Q: The target is an Xre family transcriptional regulator from Weissella, possibly a single domain of it: MARTWNEITADYRSNANPETMLIVDALTELVVRRIDLGLTQAEVAKRANVPQSTIARIESLNKGLPSLKSLVKYANAVEIDLRLALIPFEDEAKN
The starting binder is a nanobody, numbered sequentially along its chain: QVQLQESGGGLVQSGGSLRLSCAASRNIDSFLALGWYRQAPGNQRELVASIFPPGITKYVDSVKGRFTISRDIAENTVYLQMNSLNPEDTAVYYCKGYLYRRDDGPAYWGKGTQVTVSS

A model of the two together, with the target as the first chain:
């Protein structure tokens, strides 16, 4: 039986620290994008010029969190330009 | 097979409110994500709101502050509360669900429910 996304991410979500959640949430949205495009893991791997096992490992989270480099490769393969946004605290910067 | 069924659409005056429901045929915790999309005549379907486990929500700018997506796990239902409606919100509203699969992650659409906002 295939694991649900909740089952795959459970250990990381129970930890709930900010950096873990940032990566898990970003990966979640990338997998949604893959499904929206109708792409398999193998097709993403082909676009990213990596083995399918690399994409499978990223999505399984079995070997820890994916690196930023891995997330960027995945994002490009699903037609997302992954960017970091730095958002200043509101209001206080005006004074 | 997964089924999504929307309800709650209708005709409402500008400034009014509606609550849409999307009932799922399986536990909504099994979904990678659930979302509401809408399609006005002559336009492409567009995202309105998404809900991601464990309850993270996202909205397009045009509905932010007016619409709220939520879920009731016990009822296997996702809701879209729509307040301060205007005629530009007139569209068929669709529920979309994403199931995780490594080989091909299918997305499932509901049949849609019409929302019409009169001036």
């Amino acid at each position: 039986m295939a694991r649900t996304w909740n089952e795959i991410t459970a250990d990381y979500r129970s930890n709930a620290n900010p950096e873990t959640m940032l990566i898990v949430d970003a990966l979640t949205e990338l997998v949604v994008r893959r499904i929206d495009l109708g792409l398999t893991q193998a097709e993403v791997a082909k676009r990213a010029n990596v083995p399918q096992s690399t994409i499978a490992r990223i999505e399984s989270l079995n070997k820890g969190l994916p690196s930023l480099k891995s997330l960027v490769k995945y994002a490009n393969a699903v037609e997302i330009d992954l960017r970091l946004a730095l958002i200043p605290f509101e209001d206080e910067a005006k004074n | 097979q997964v089924q999504l069924q929307e309800s709650g659409g209708g005709l409402v005056q500008s400034g009014g409110s509606l609550r849409l429901s999307c009932a799922a045929s399986r536990n909504i915790d099994s979904f990678l994500a659930l979302g509401w999309y809408r399609q006005a005549p002559g336009n492409q379907r567009e995202l309105v709101a998404s809900i991601f486990p464990p309850g993270i929500t996202k909205y397009v700018d045009s509905v932010k502050g007016r619409f709220t997506i939520s879920r009731d796990i016990a009822e296997n239902t996702v809701y879209l509360q729509m307040n301060s409606l205007n005629p530009e919100d007139t569209a068929v509203y669709y529920c979309k669900g994403y199931l995780y699969r490594r080989d091909d992650g299918p997305a499932y659409w509901g049949k849609g429910t019409q929302v019409t906002v009169s001036s």
Where do they meet?

A: On a mostly helical surface, where the target's hydrophobic Trp5, Ile8, Val31, Val32 and Ile35 lie among acidic Asp25, Glu29, Asp36 and Glu59. All three of the binder's CDR loops reach it. Every structure and binding effect here is a model's prediction, untested by experiment. Each design is compared with the template, the best sequence so far, which supplies the next design's starting point.

Q: What do R102S and A107G do in CDR3?

A: The design scores below the template. The binder's Arg102 rests against the target's Gln41, their backbones hydrogen-bonded, while Ala107 grazes the target's Ile35. Neither smaller replacement keeps a lasting contact.

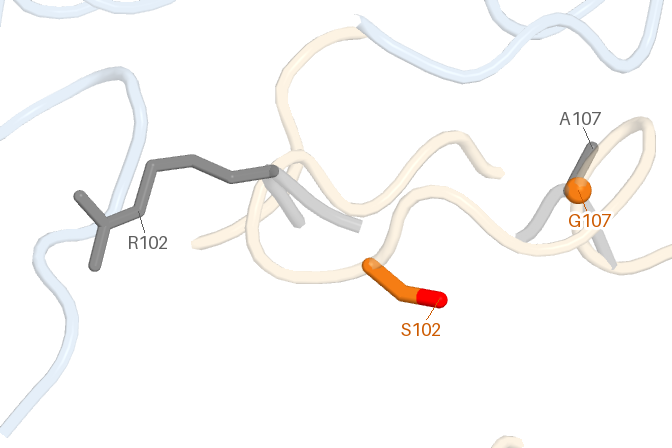
R102S and A107G, with the old binder laid onto the new pose; close-ups show old side chains gray, new ones orange and any nearby target residues blue. Dashes in these pictures mark polar contacts in a single prediction; the description keeps to bonds found in a majority of the models.

Q: And G105D, in the same loop?

A: The modelled interaction gets weaker. Where glycine only skims the target, aspartate forms a salt bridge with its Arg34 and leans on Ile35. However, the binder's Tyr100 loses its hydrogen bond to the target's Gln41, so the loop may shift to accommodate the new side chain.

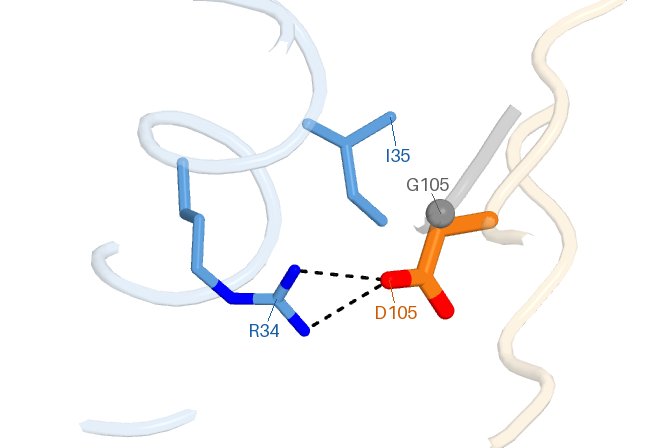
G105D beside the target's Arg34 and Ile35.

Q: How about F52W, L99R and G105M?

A: This design is far less likely to bind, by the model, and has no reliable placement. In CDR2, Phe52 normally lies against the target's Glu29 and Val32, where tryptophan may be too bulky. The two CDR3 mutations, near the target's Ile35, could also be responsible.

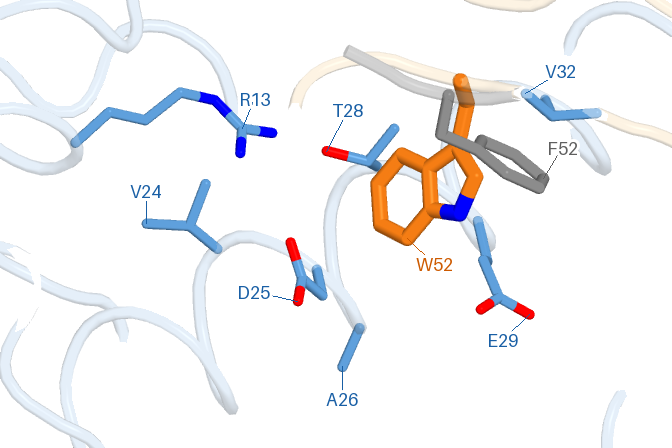
F52W laid onto the template's pose, near the target's Thr28, Glu29 and Val32.

Q: What about I56E, L99A and D103N?

A: Together they score below the template. Glu56 brings CDR2 a negative charge close to the target's Asp25 and Glu29, which probably repel it. Ala99 and Asn103 stay as peripheral as their predecessors, and the binder's Tyr100 again loses its bond to the target's Gln41.

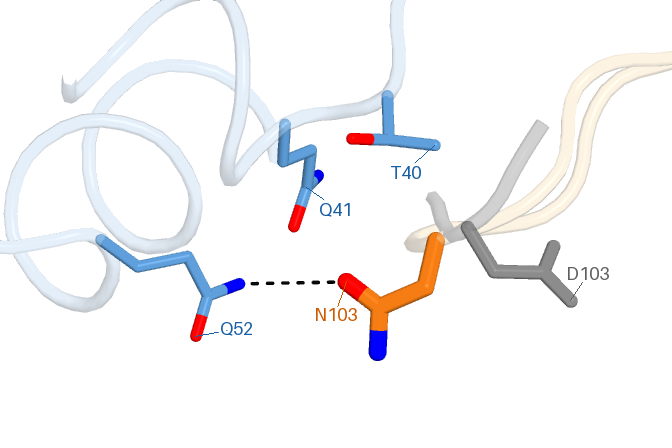
D103N near the target's Thr40, Gln41 and Gln52.

Q: What happens with D29I in CDR1?

A: The modelled interaction gets much weaker, and the pose becomes uncertain. The binder's Asp29 hydrogen-bonds to the target's Asn6 through its backbone, which isoleucine could also do, so contacts alone don't explain this. A branched hydrophobic residue may disturb the loop's shape.

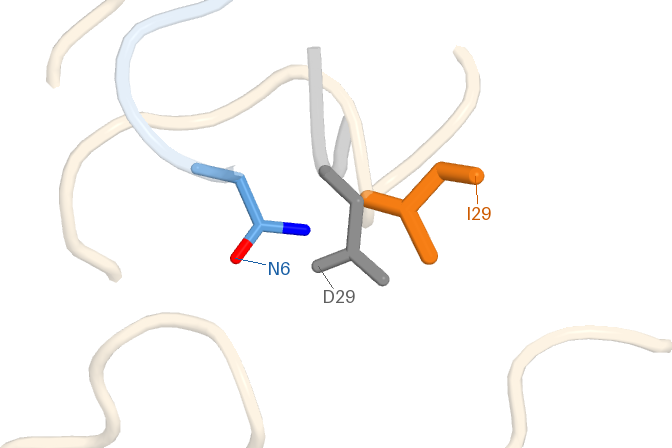
D29I beside the target's Asn6.

Q: And L99D?

A: It scores below the template. Leucine and aspartate both merely brush the target's Ile35, so the contacts offer no clear reason.

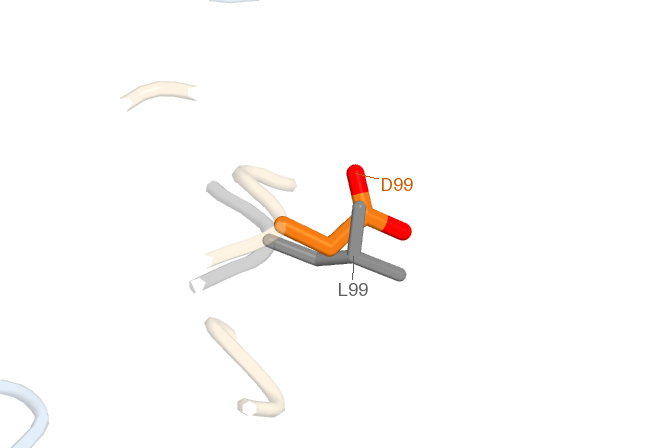
L99D, with no target residue close enough to draw.

Q: How do L32V, A33I and R102I fare?

A: They score far below the template, without a dependable pose. The binder's Leu32 nestles among the target's Trp5, Thr28, Val31 and Val32. Valine may underfill that space, isoleucine may crowd the neighboring position, and CDR3 loses its arginine too. These effects can't be separated.

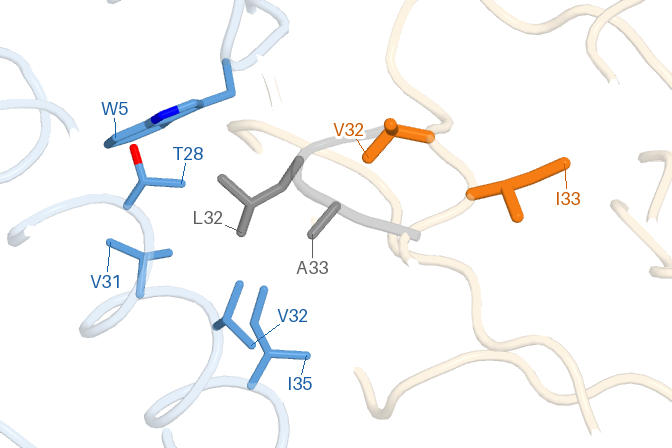
L32V and A33I laid onto the template's pose, near the target's Trp5, Thr28, Val31 and Val32.

Q: What of S30A, Y98I and G105D?

A: By the model, binding is less likely. The binder's Tyr98 covers the target's Val32, Ile35 and Asp36 and hydrogen-bonds to the last; isoleucine reaches only Ile35, suggesting that the ring's breadth matters. Asp105 finds no stable partner this time, and position 30 stays marginal. The binder's Ala33 and Pro106 gain packing, but its Tyr100 lets go of the target's Gln41.

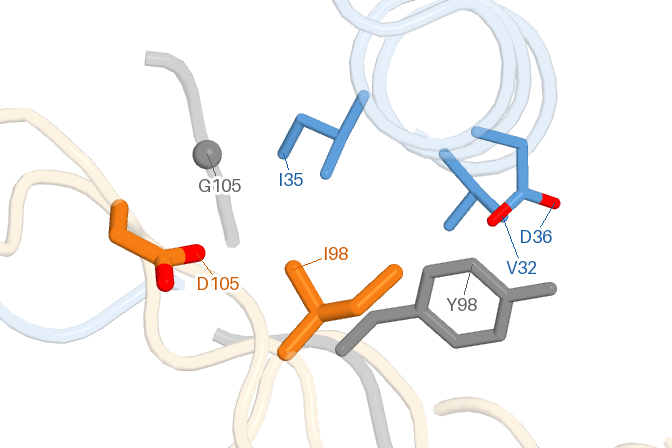
Y98I and G105D, with the target's Val32, Ile35 and Asp36.

Q: And Y100G, R101Y and D103Y?

A: The modelled interaction gets far weaker, with no trustworthy pose. The binder's Tyr100 sits against the target's Trp5, Ile8, Val31 and Glu59, hydrogen-bonding to Gln41 and Glu59. Glycine can supply none of that side-chain contact, making it the likeliest cause, though the two new tyrosines may also disrupt CDR3.

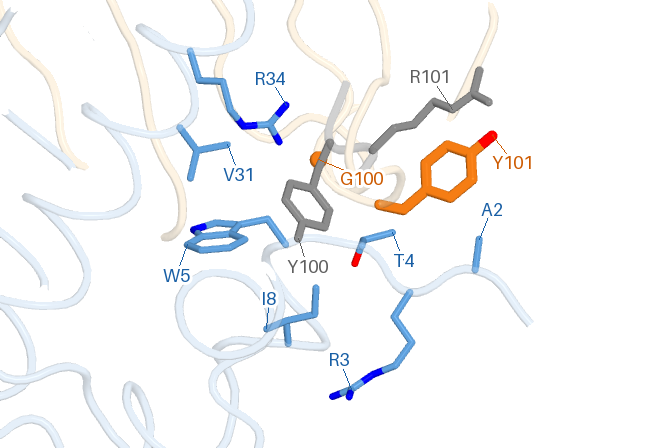
Y100G and R101Y near the target's Trp5, Ile8, Val31 and Arg34.

Q: What about K58R with A107W?

A: The pair scores far below the template, and the model can't place the binder with certainty. Lys58 in CDR2 forms a salt bridge with the target's Glu29. Arginine keeps the charge, so the bulky tryptophan near the target's Ile35 is perhaps the greater suspect.

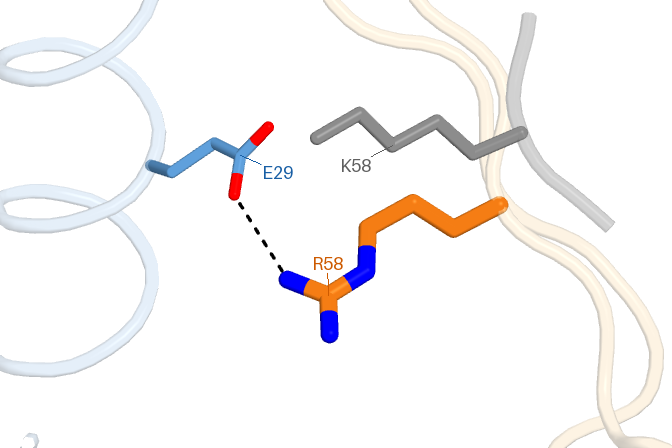
K58R beside the target's Glu29.

Q: What does Y98K do?

A: It makes binding less likely, by the model. Lysine forms a salt bridge with the target's Asp36 but gives up the ring's packing on Val32 and Ile35, apparently a poor trade. The binder's Pro53 and Pro54 gain contacts, while its Tyr100 loses the bond to the target's Gln41.

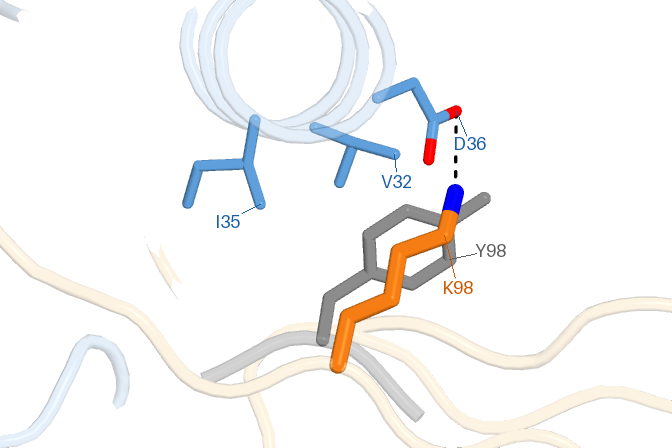
Y98K with the target's Val32, Ile35 and Asp36.

Q: And D29Q, I56Q and L99V?

A: The design scores about level with the template, which stays. The binder's Gln29 keeps the backbone bond to the target's Asn6, Gln56 adds a hydrogen bond to the target's Asp25, and Val99 remains peripheral. Position 29 evidently needn't be charged.

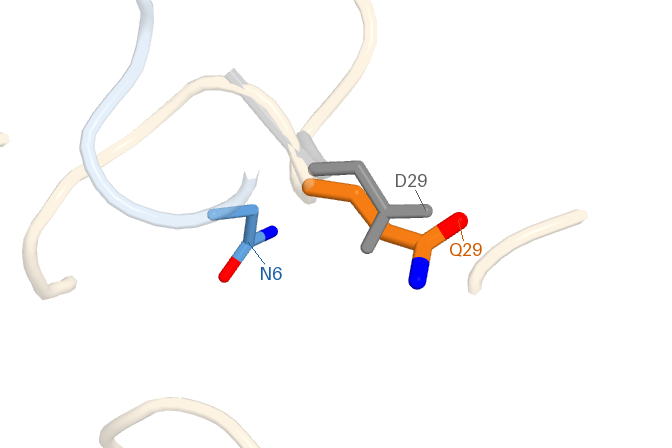
D29Q beside the target's Asn6.

Q: How about S30P, L32P and R102N?

A: Binding becomes far less likely, by the model, and no convincing pose emerges. Two prolines could distort CDR1, and one replaces the leucine that fills the target's hydrophobic patch. The CDR3 mutation may contribute too.

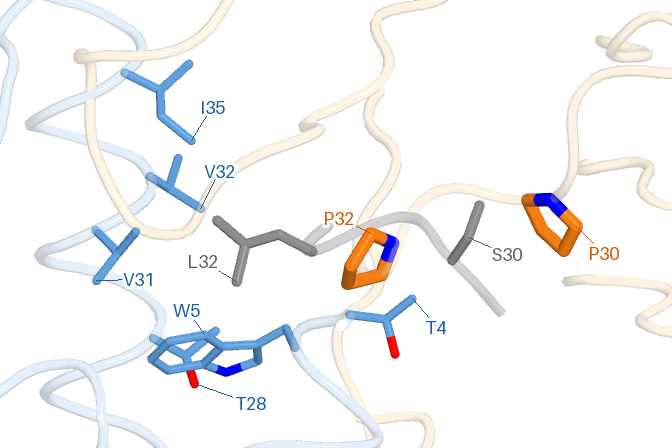
L32P and S30P laid onto the template's pose, near the target's Thr4, Trp5, Val31 and Val32.

Q: What does P54S do in CDR2?

A: The modelled interaction gets stronger, and this design becomes the template. Proline only grazes the target's Arg13, whereas serine hydrogen-bonds to its Asp25. A small polar residue seems to suit this acidic edge, and may also relax the loop.

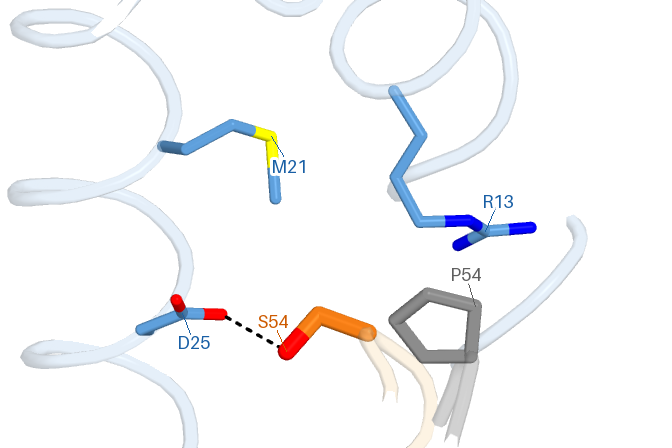
P54S near the target's Arg13, Met21 and Asp25.

Q: And I56R, two residues along?

A: The modelled interaction is about unchanged, so the mutation isn't kept. Arginine preserves isoleucine's packing on the target's Asp25 and adds salt bridges to Asp25 and Glu29. The cost of shedding water from those charges may cancel the gain.

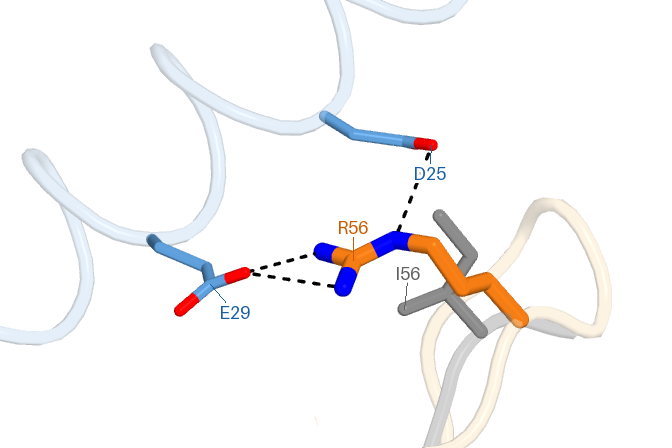
I56R beside the target's Asp25 and Glu29.

Q: What about L32I with R102G?

A: The pair scores above the template and is carried forward. The binder's Ile32 meets the same target residues as leucine, and Ala33 now presses on the target's Val32. Position 102 switches its backbone bond from the target's Gln41 to Arg34, while the binder's Asp103 engages the target's Thr40 and the backbone of Gln41. Glycine may let CDR3 settle differently, but either mutation could account for the gain.

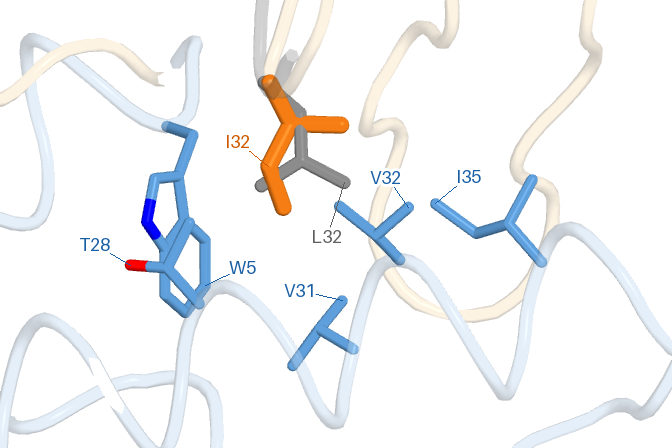
L32I among the target's Trp5, Thr28, Val31, Val32 and Ile35.

Q: What happens with I32Q?

A: The modelled interaction gets much weaker. Glutamine still touches the target's Trp5, Val31 and Val32, and even hydrogen-bonds to the backbone of Thr28. Burying a polar amide in this hydrophobic patch probably costs more than that bond repays.

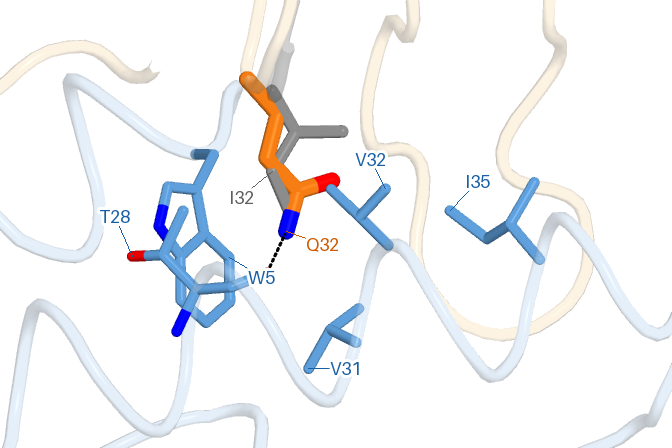
I32Q among the target's Trp5, Thr28, Val31, Val32 and Ile35.

Q: And D29E?

A: It scores about the same as the template and isn't kept. Both acids make only glancing contact with the target's Asn6, consistent with a position that accepts several polar residues.

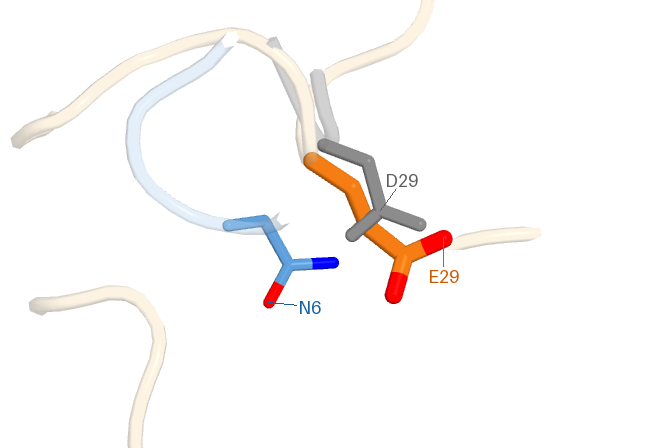
D29E beside the target's Asn6.

Q: How do I56R, Y98F and P106A fare?

A: This design is more likely to bind, by the model, and becomes the template. The binder's Arg56 again pairs with the target's Asp25 and Glu29, though Ser54 loses its bond to Asp25. Phe98 still covers the target's Val32, Ile35 and Asp36 without tyrosine's hydrogen bond, and Ala106 stays peripheral. The binder's Tyr100 trades packing on the target's Glu59 for Ile35, and Asp103 leaves the target's Thr40 while bonding backbone to backbone with Gln41. I56R alone made little difference, so the gain probably involves the CDR3 mutations.

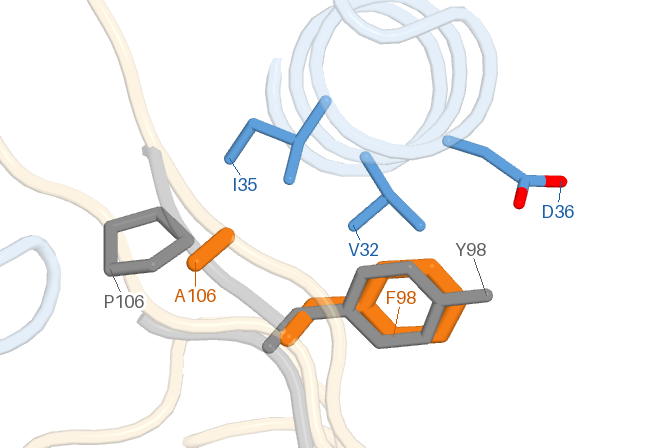
Y98F and P106A, with the target's Val32, Ile35 and Asp36.

Q: Which design is best overall?

A: That last one, which carries L32I, P54S, I56R, Y98F, R102G and P106A. It scores far above the start, with a confidently predicted interface: QVQLQESGGGLVQSGGSLRLSCAASRNIDSFIALGWYRQAPGNQRELVASIFPSGRTKYVDSVKGRFTISRDIAENTVYLQMNSLNPEDTAVYYCKGFLYRGDDGAAYWGKGTQVTVSS

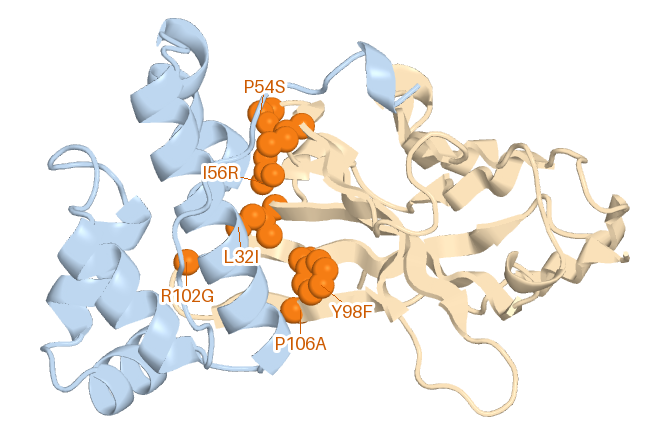
The final complex, with the target pale blue, the binder pale orange and the mutated side chains as orange spheres.

Q: So what does this target want from a binder?

A: The predictions favor a well-filled hydrophobic center: isoleucine or leucine at binder position 32 against the target's Trp5, Thr28, Val31 and Val32, an aromatic ring at 98 across its Val32, Ile35 and Asp36, and tyrosine at 100 reaching its Trp5, Ile8 and Glu59. The binder's Ala33, Phe52 and Pro53 extend the packing.

Around that center, the best design meets the target's acids with Arg56, Lys58 and Lys96, and has serine at 54. The binder's Gly102 and Asp103 hold the target's Arg34 and Gln41 through backbone bonds.

The predictions argue against a polar residue at binder position 32, isoleucine at 29, aspartate at 99 or 105, and losing the ring at 98. Less certainly, they discourage an acid at 56, prolines in CDR1 and tryptophan at 52 or 107. An added salt bridge or hydrogen bond is no guarantee of stronger predicted binding, especially when it costs hydrophobic packing.